Target, a putative phage-related repressor from Clostridiaceae (possibly a single domain of it): MRPNKEYILELVNKNNWSQNKFAKKAGVSNATISRWTNGKRGAGSELIAGIIRAFPNESINKLFFL

Starting antibody Fv: VH: QVQLVQSGAEVKKPGASVKVSCKASGYTSDFYLIHWVRQAPGQGLEWMGRIFVAYGTTKYAPRLQDRVTMTRDTSTSTVYMELSSLRSEDTAVYYCARTFFQIEYYWGQGTTVTVSS VL: DVVMTQSPLSLPVTLGQPASISCKSSQSLLDSDGDNYLNWFQQRPGQSPRRLIYENTQRDSGVPDRFSGSGSGTDFTLKISRVEAEDVGVYYCMQTYKGPLTFGQGTRLEIK

Structure prediction before any mutation:
Amino acid sequence: MRPNKEYILELVNKNNWSQNKFAKKAGVSNATISRWTNGKRGAGSELIAGIIRAFPNESINKLFFL
Amino acid sequence: QVQLVQSGAEVKKPGASVKVSCKASGYTSDFYLIHWVRQAPGQGLEWMGRIFVAYGTTKYAPRLQDRVTMTRDTSTSTVYMELSSLRSEDTAVYYCARTFFQIEYYWGQGTTVTVSS
Amino acid sequence: DVVMTQSPLSLPVTLGQPASISCKSSQSLLDSDGDNYLNWFQQRPGQSPRRLIYENTQRDSGVPDRFSGSGSGTDFTLKISRVEAEDVGVYYCMQTYKGPLTFGQGTRLEIK
């Protein structure tokens, strides 16, 4: 299960979230968010769970490629 | 060092369109927003909209939605703001501002657009 | 649209004295996590705007600690503990919580 980065970052932009805010909503570190957005790391299980936690009203099929 | 450089001043007649460019110089990724903010003479700041450069997705202020278009050219690191059906009240300084996860990291120098008959 | 109302609109201050600028929003800017979506900008004469404060209390990089933000919900204050000559300019609050981003009308700070 791979995050749909475009869709997720558009949700972040729609909410006008800072990186700190997104990390807080996802329950992960700022470094985790930064490494993922910069393409240096793929999404581990903690970030996948964090994305679901940050956007509880979004469908899994929109947040992820299966 | 990253800078935003905007195109030069423009003088237009009512009913015309204007297209202002905002070029990022230096080494930047495409994962940032460019906001456009204008300031009429002696007035405050008005947000016009923003574009997410990586995907070209936009959001416009409702008051301007029918007249404003924002586009980008990722090969030249340039964003464009086009405002159509110009009126005298569109006379302003137009600023671009780059943010990532935030409104602002860098501002362009501003572009003066004058609309006169 | 969220209306942002600043007071005063003109603020003459003696050099070295404190200054306070009020910003009120027509809707709460406080989210369920307790974060306020309120920013402060400075525009010096002839210059582009510069962000000073984001999330109400967080100073941007390079902003002197004499600038501080306070308040919550609908009532916010920017304080300058000791005004310096380079602080002359117009100060704007801006909300990023709801609808189009909206600015206050500005507060012109002048040295008298």

Binder residues are marked HC (heavy chain) or LC (light chain), and residues with neither mark belong to the target. Numbering runs sequentially along each chain. The structures and outcomes described here were all computed, not measured.

The site was largely helical. The HC loops faced Lys5, Glu6, Glu10 and Asn13, along with a mostly nonpolar patch formed by Leu9, Val12, Phe22, Ile33 and Thr37. The LC faced the loop from Asn16 to Ser18 and the cluster of Lys21, Lys24 and Lys25. Each design was made from, and compared with, the best one so far, called the baseline.

## Design 1: HC 102, 103 and 104

Three CDR-H3 mutations came together: HC glutamine 102 to glycine, isoleucine 103 to glutamine and glutamate 104 to glutamine. HC Gln102 had rested against Ser18, while the other two had no consistent contact with the target. Predicted affinity rose, and all three were carried forward.

HC Gly102 only grazed Trp17, and neither new glutamine engaged the target. The contacts did not explain the gain, and no single mutation could be credited.

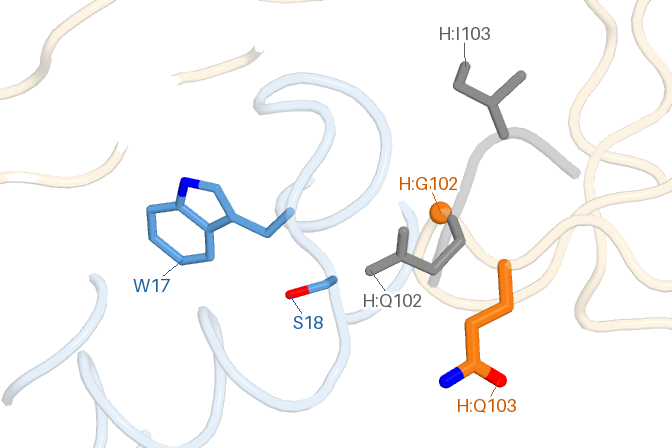
HC glutamine 102 to glycine and isoleucine 103 to glutamine near Trp17 and Ser18, with old side chains gray, new ones orange and target residues blue. In every panel, a dashed line is a polar contact in that particular model; a bond that most other predictions lack is treated as absent in the text.

## Design 2: HC 52

HC phenylalanine 52 to arginine replaced a CDR-H2 ring that lay against Leu9 and Glu10. Computed binding went down, and the baseline stood.

The arginine formed a salt bridge with Glu10 but gave up Leu9. The new charge pair probably did not repay the loss of nonpolar packing.

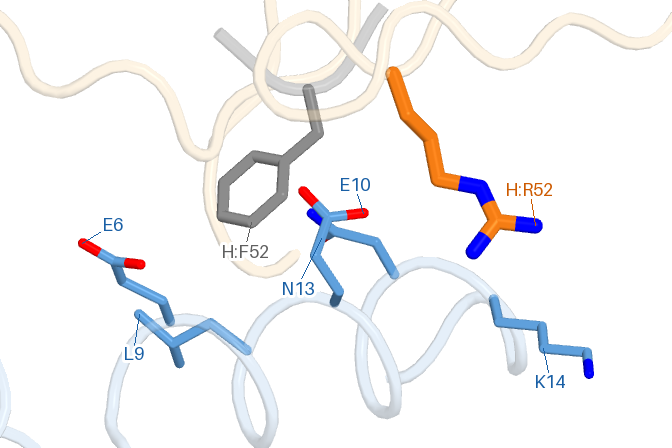
HC phenylalanine 52 to arginine, with Glu6, Leu9, Glu10, Asn13 and Lys14.

## Design 3: LC 33

LC aspartate 33 to phenylalanine changed a CDR-L1 residue that formed salt bridges with Lys21 and Lys25 and a backbone hydrogen bond to Lys24. The result was a far poorer predicted binder and was dropped.

The complex could not be modelled with confidence, so its contacts were unknown. A bulky, uncharged ring presumably made a poor partner for the lysine cluster.

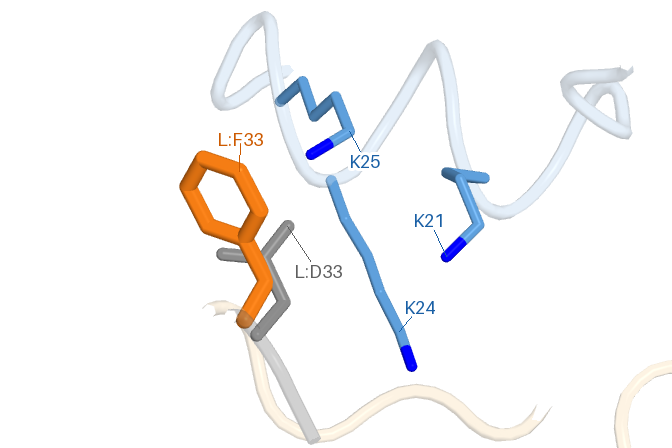
LC aspartate 33 to phenylalanine, with Lys21, Lys24 and Lys25.

## Design 4: HC 101

HC phenylalanine 101 to alanine removed a CDR-H3 ring that touched Leu9, Val12, Gln19, Phe22, Ile33 and Thr37. The residue also shared a main-chain hydrogen bond with Gln19. Predicted affinity fell, so the phenylalanine stayed.

Alanine kept that bond and added one from its backbone to Asn13, but the side-chain packing was gone. Leu9 now met HC Phe100 and lost HC Phe52. A methyl group was probably too small to cover the nonpolar patch.

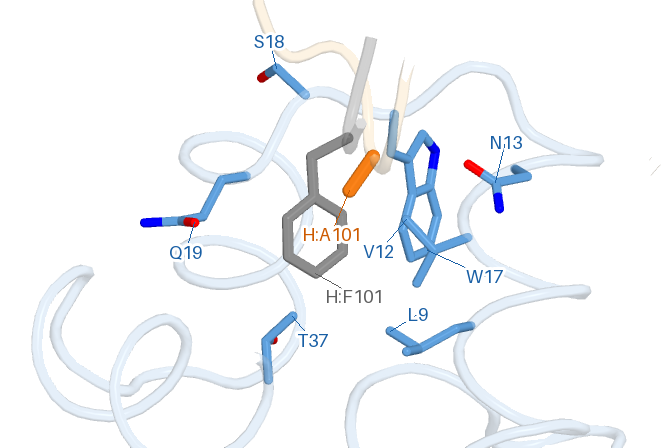
HC phenylalanine 101 to alanine, with Leu9, Val12, Asn13, Gln19 and Thr37.

## Design 5: HC 101

HC phenylalanine 101 to glutamine put a polar side chain where the ring had met the same patch. Computed binding went down, and the mutation was not kept.

Glutamine reached Leu9 and Gln19 and preserved the main-chain bond, while HC Phe52 picked up Asn13. Position 101 no longer touched Val12, Phe22, Ile33 or Thr37. An amide seemed ill suited to this greasy surface, even with more reach than alanine.

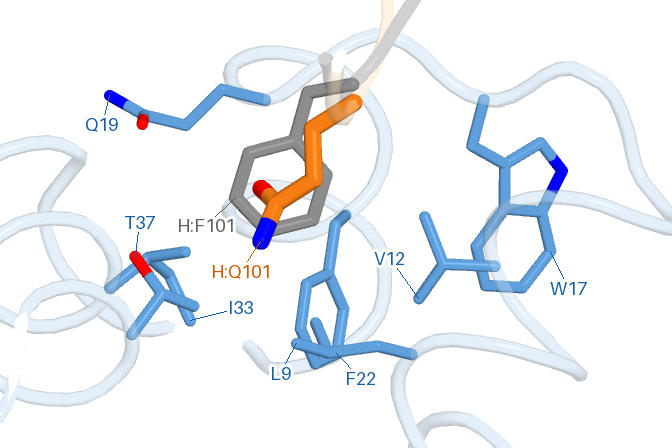
HC phenylalanine 101 to glutamine, with Leu9, Val12, Gln19, Phe22, Ile33 and Thr37.

## Design 6: LC 96

LC threonine 96 to leucine altered a CDR-L3 residue that touched Asn16 and hydrogen-bonded to it through the backbone. Predicted affinity was essentially unchanged, and the baseline stood.

Leucine made the same contacts. A bond from the backbone needs no particular side chain, which may explain the tolerance.

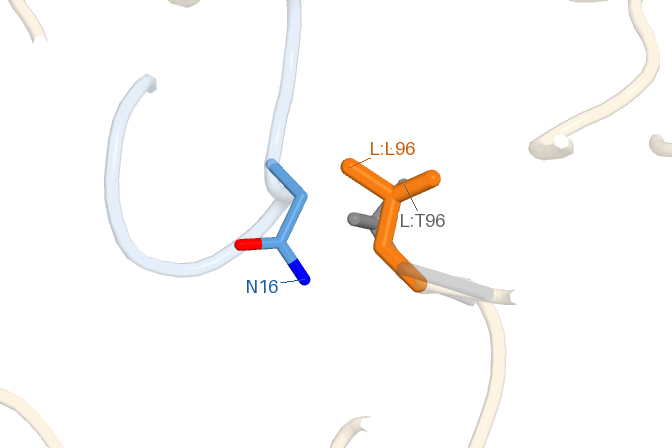
LC threonine 96 to leucine, beside Asn16.

## Design 7: HC 31

HC phenylalanine 31 to aspartate replaced a CDR-H1 ring lying against Lys5, Glu6 and Leu9. This design was a far better predicted binder and became the baseline.

The aspartate formed a salt bridge with Lys5 and still touched Leu9. Nearby, HC Phe52 gained contact with Glu6, and HC Phe100 with Leu9. Pairing the lysine's charge probably helped, and the smaller side chain may have let its neighbours settle closer.

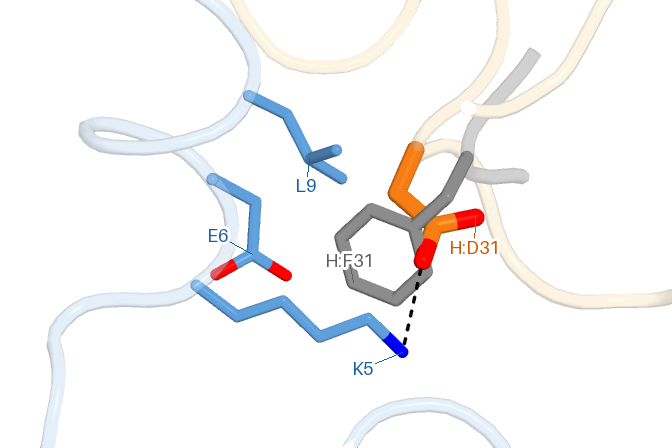
HC phenylalanine 31 to aspartate, with Lys5, Glu6 and Leu9.

## Design 8: LC 31

LC aspartate 31 to tyrosine changed a CDR-L1 residue that was salt-bridged to Lys21. Computed binding went down sharply, and the aspartate was retained.

No reliable arrangement of the complex emerged. As at LC 33, the likely cost was trading an acid for a large neutral ring beside the lysines.

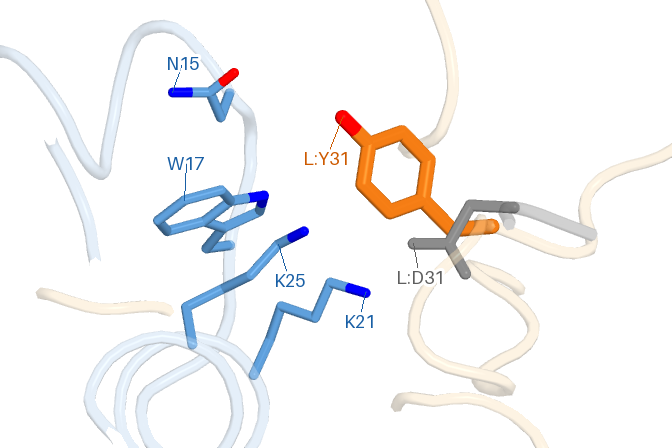
LC aspartate 31 to tyrosine, overlaid on the earlier design's pose, with Asn15, Trp17, Lys21 and Lys25.

## Design 9: LC 58

LC glutamine 58 to lysine changed a CDR-L2 residue with no lasting target contact. Predicted affinity held about level, and the mutation was not adopted.

The lysine just brushed Asn20. Elsewhere, HC Phe101 lost its main-chain bond with Gln19, and LC Tyr54 its contact with Ser18. The position seemed too peripheral to matter much.

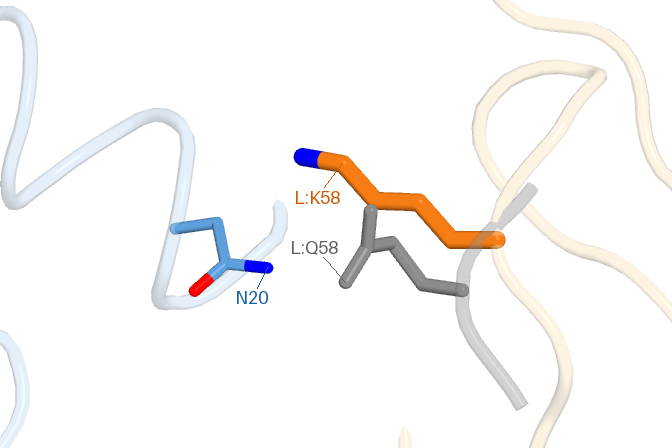
LC glutamine 58 to lysine, near Asn20.

## Design 10: HC 31

HC aspartate 31 to asparagine put an amide in place of the acid that paired with Lys5 and touched Leu9. Predicted affinity fell, so aspartate stayed.

Asparagine kept Leu9 but lost the salt bridge, and HC Phe52 lost Glu6. Because the two side chains are nearly the same size, this suggested that charge itself contributed to the gain in design 7.

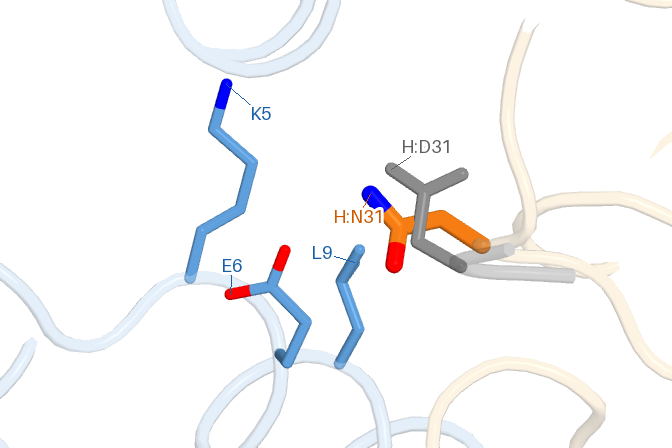
HC aspartate 31 to asparagine, with Lys5, Glu6 and Leu9.

## Design 11: HC 100

HC phenylalanine 100 to aspartate replaced a CDR-H3 ring resting on Leu9 and Thr37. The design was a much poorer predicted binder and was set aside.

The aspartate found no stable partner on the target. The same substitution had gained a salt bridge at HC 31, but here it probably just removed packing and left an unpaired charge by a nonpolar surface.

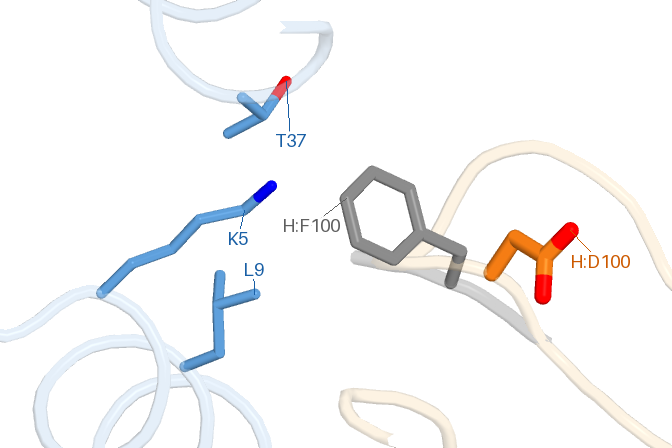
HC phenylalanine 100 to aspartate, with Lys5, Leu9 and Thr37.

## Design 12: LC 54

LC tyrosine 54 to asparagine shortened a framework residue that leaned on Ser18. Computed binding stayed about the same, and the baseline was kept.

Asparagine hardly reached Ser18, while HC Gln103 gained a hydrogen bond to Gln19. Either the ring contributed little or the new bond offset its loss.

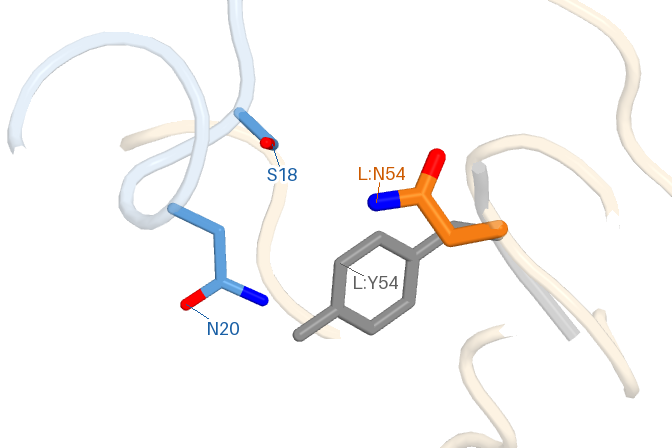
LC tyrosine 54 to asparagine, with Ser18 and Asn20.

## Design 13: HC 101, LC 33 and LC 54

This design combined HC phenylalanine 101 to asparagine, LC aspartate 33 to glutamine and LC tyrosine 54 to glutamate. The old residues had, respectively, covered the nonpolar patch, paired with Lys21 and Lys25, and touched Ser18. Predicted affinity fell steeply, and none of the mutations was kept.

HC Asn101 traded its former contacts for a hydrogen bond to Asn38. LC Gln33 hydrogen-bonded to Lys21 and touched Lys25 without salt bridges, and LC Glu54 still met Ser18. HC Phe100 lost its packing against Leu9, as did LC Thr96 against Asn16. Weakening the nonpolar and charged contacts together was a plausible cause, though the individual effects could not be separated.

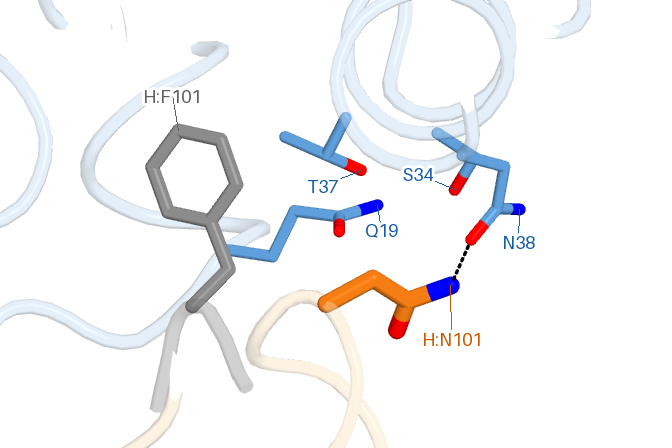
HC phenylalanine 101 to asparagine, with the old binder overlaid on the new pose, near Gln19, Ser34, Thr37 and Asn38.

## Design 14: HC 54

HC alanine 54 to phenylalanine enlarged a CDR-H2 residue in contact with Glu6. Computed binding went up, making this the new baseline.

The ring also lay against Glu6, probably covering more of it than the methyl group had. That apparently outweighed two other shifts: HC Asp31 came close to the like charge of Glu6, and HC Phe52 lost Leu9.

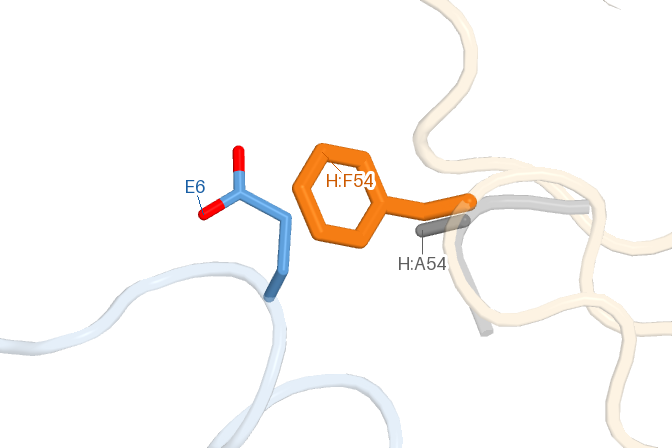
HC alanine 54 to phenylalanine, beside Glu6.

## Design 15: HC 101

HC phenylalanine 101 to leucine exchanged the ring on the nonpolar patch for a branched aliphatic group. The design was a comparable predicted binder, and phenylalanine remained in the baseline.

Leucine kept Leu9, Val12, Gln19 and the main-chain bond, but did not reach Phe22, Ile33 or Thr37. Set beside alanine and glutamine, it suggested that hydrophobic bulk mattered more here than aromaticity.

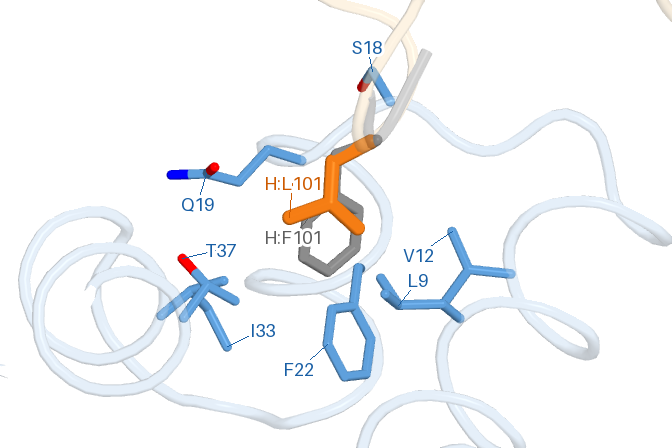
HC phenylalanine 101 to leucine, with Leu9, Val12, Gln19, Phe22, Ile33 and Thr37.

## Design 16: HC 54

HC phenylalanine 54 to threonine replaced the ring against Glu6 with a small polar side chain. Predicted affinity fell a long way, and the ring was retained.

Threonine made no persistent contact. HC Asp31 moved off Leu9 and Glu6, and HC Tyr55 lost its hydrogen bond to the Tyr7 backbone. A new salt bridge from HC Arg50 to Glu10 did not compensate, nor did packing of HC Phe52 on Leu9 and LC Asp33 on Lys25. Since even alanine had touched Glu6, size alone seemed an incomplete explanation, and threonine's branching or polarity may have disturbed the loop's fit.

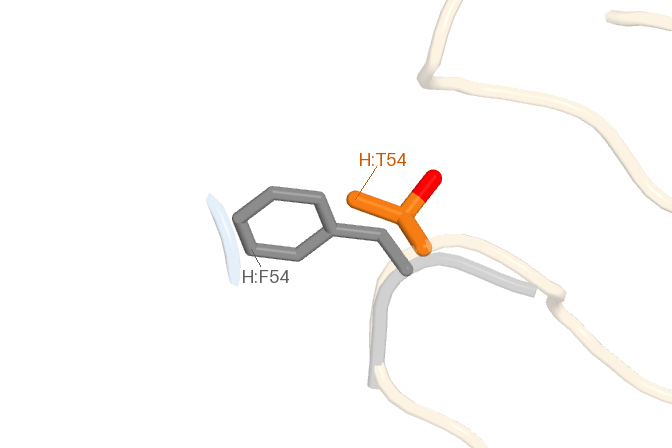
HC phenylalanine 54 to threonine, with the old binder overlaid on the new pose and no target residue near enough to show.

## Design 17: HC 55, HC 100 and LC 37

This design combined HC tyrosine 55 to lysine, HC phenylalanine 100 to leucine and LC tyrosine 37 to phenylalanine. HC Tyr55 had lain across Glu6, Tyr7 and Glu10 and bonded to the Tyr7 backbone. HC Phe100 had touched Leu9 and Thr37, and LC Tyr37 had both packed against and hydrogen-bonded to Trp17. Computed binding went down greatly, and the baseline stood.

HC Lys55 only skimmed the two glutamates, HC Leu100 lost regular contact, and LC Phe37 stayed on Trp17 without the hydrogen bond. Elsewhere, HC Phe52 gained packing on Leu9, HC Gln103 on Gln19 and LC Asp35 on Lys21, and HC Asp31 moved away from Glu6. The lost ring contacts and hydrogen bonds probably dominated, but no one mutation could be blamed.

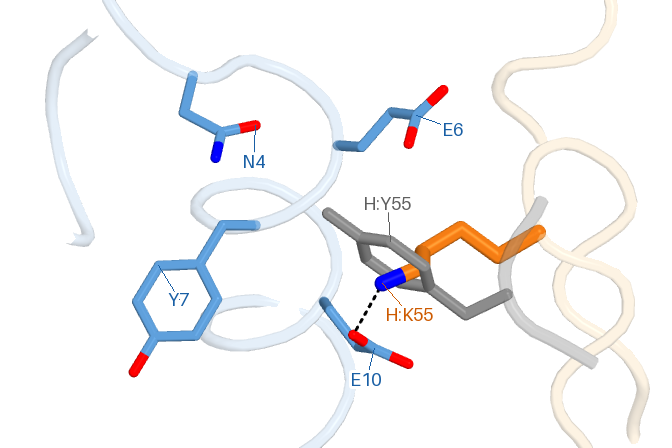
HC tyrosine 55 to lysine, with Asn4, Glu6, Tyr7 and Glu10.

## The best design

Design 14 was the best overall: VH: QVQLVQSGAEVKKPGASVKVSCKASGYTSDDYLIHWVRQAPGQGLEWMGRIFVFYGTTKYAPRLQDRVTMTRDTSTSTVYMELSSLRSEDTAVYYCARTFFGQQYYWGQGTTVTVSS VL: DVVMTQSPLSLPVTLGQPASISCKSSQSLLDSDGDNYLNWFQQRPGQSPRRLIYENTQRDSGVPDRFSGSGSGTDFTLKISRVEAEDVGVYYCMQTYKGPLTFGQGTRLEIK

It was a far better predicted binder than the start, with a confidently modelled interface. All its mutations were in the HC: phenylalanine 31 to aspartate, alanine 54 to phenylalanine, glutamine 102 to glycine, isoleucine 103 to glutamine and glutamate 104 to glutamine.

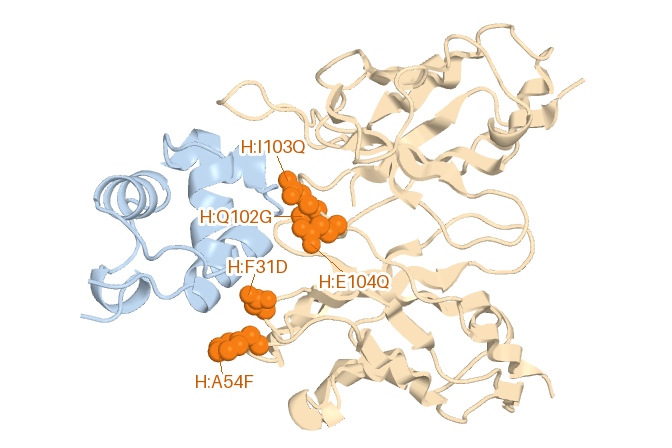
The whole final complex, with the target pale blue, the binder pale orange and side chains that differ from the start as orange spheres.

## What the target wants

The predictions favored acids opposite the target's lysines: HC Asp31 at Lys5, and LC Asp31 and LC Asp33 at the cluster around Lys21. LC Asp35 also paired with that cluster but was never varied.

They also favored large hydrophobic side chains in CDR-H2 and CDR-H3. That meant phenylalanine or leucine at HC 101 over Leu9 and Val12, and phenylalanine at HC 100 on Leu9 and Thr37, at HC 52 on Glu10 and at HC 54 on Glu6. HC Tyr55 and LC Tyr37 supplied both packing and hydrogen bonds, though they were changed only in combination. LC 54, 58 and 96 each tolerated the one substitution tried alone.

The predictions argued against aromatic rings at LC 31 or 33, a neutral residue at HC 31, small or polar residues at HC 54 or 101, and aspartate at HC 100. A new salt bridge was not enough by itself: arginine at HC 52 made one at the expense of packing, and computed binding went down.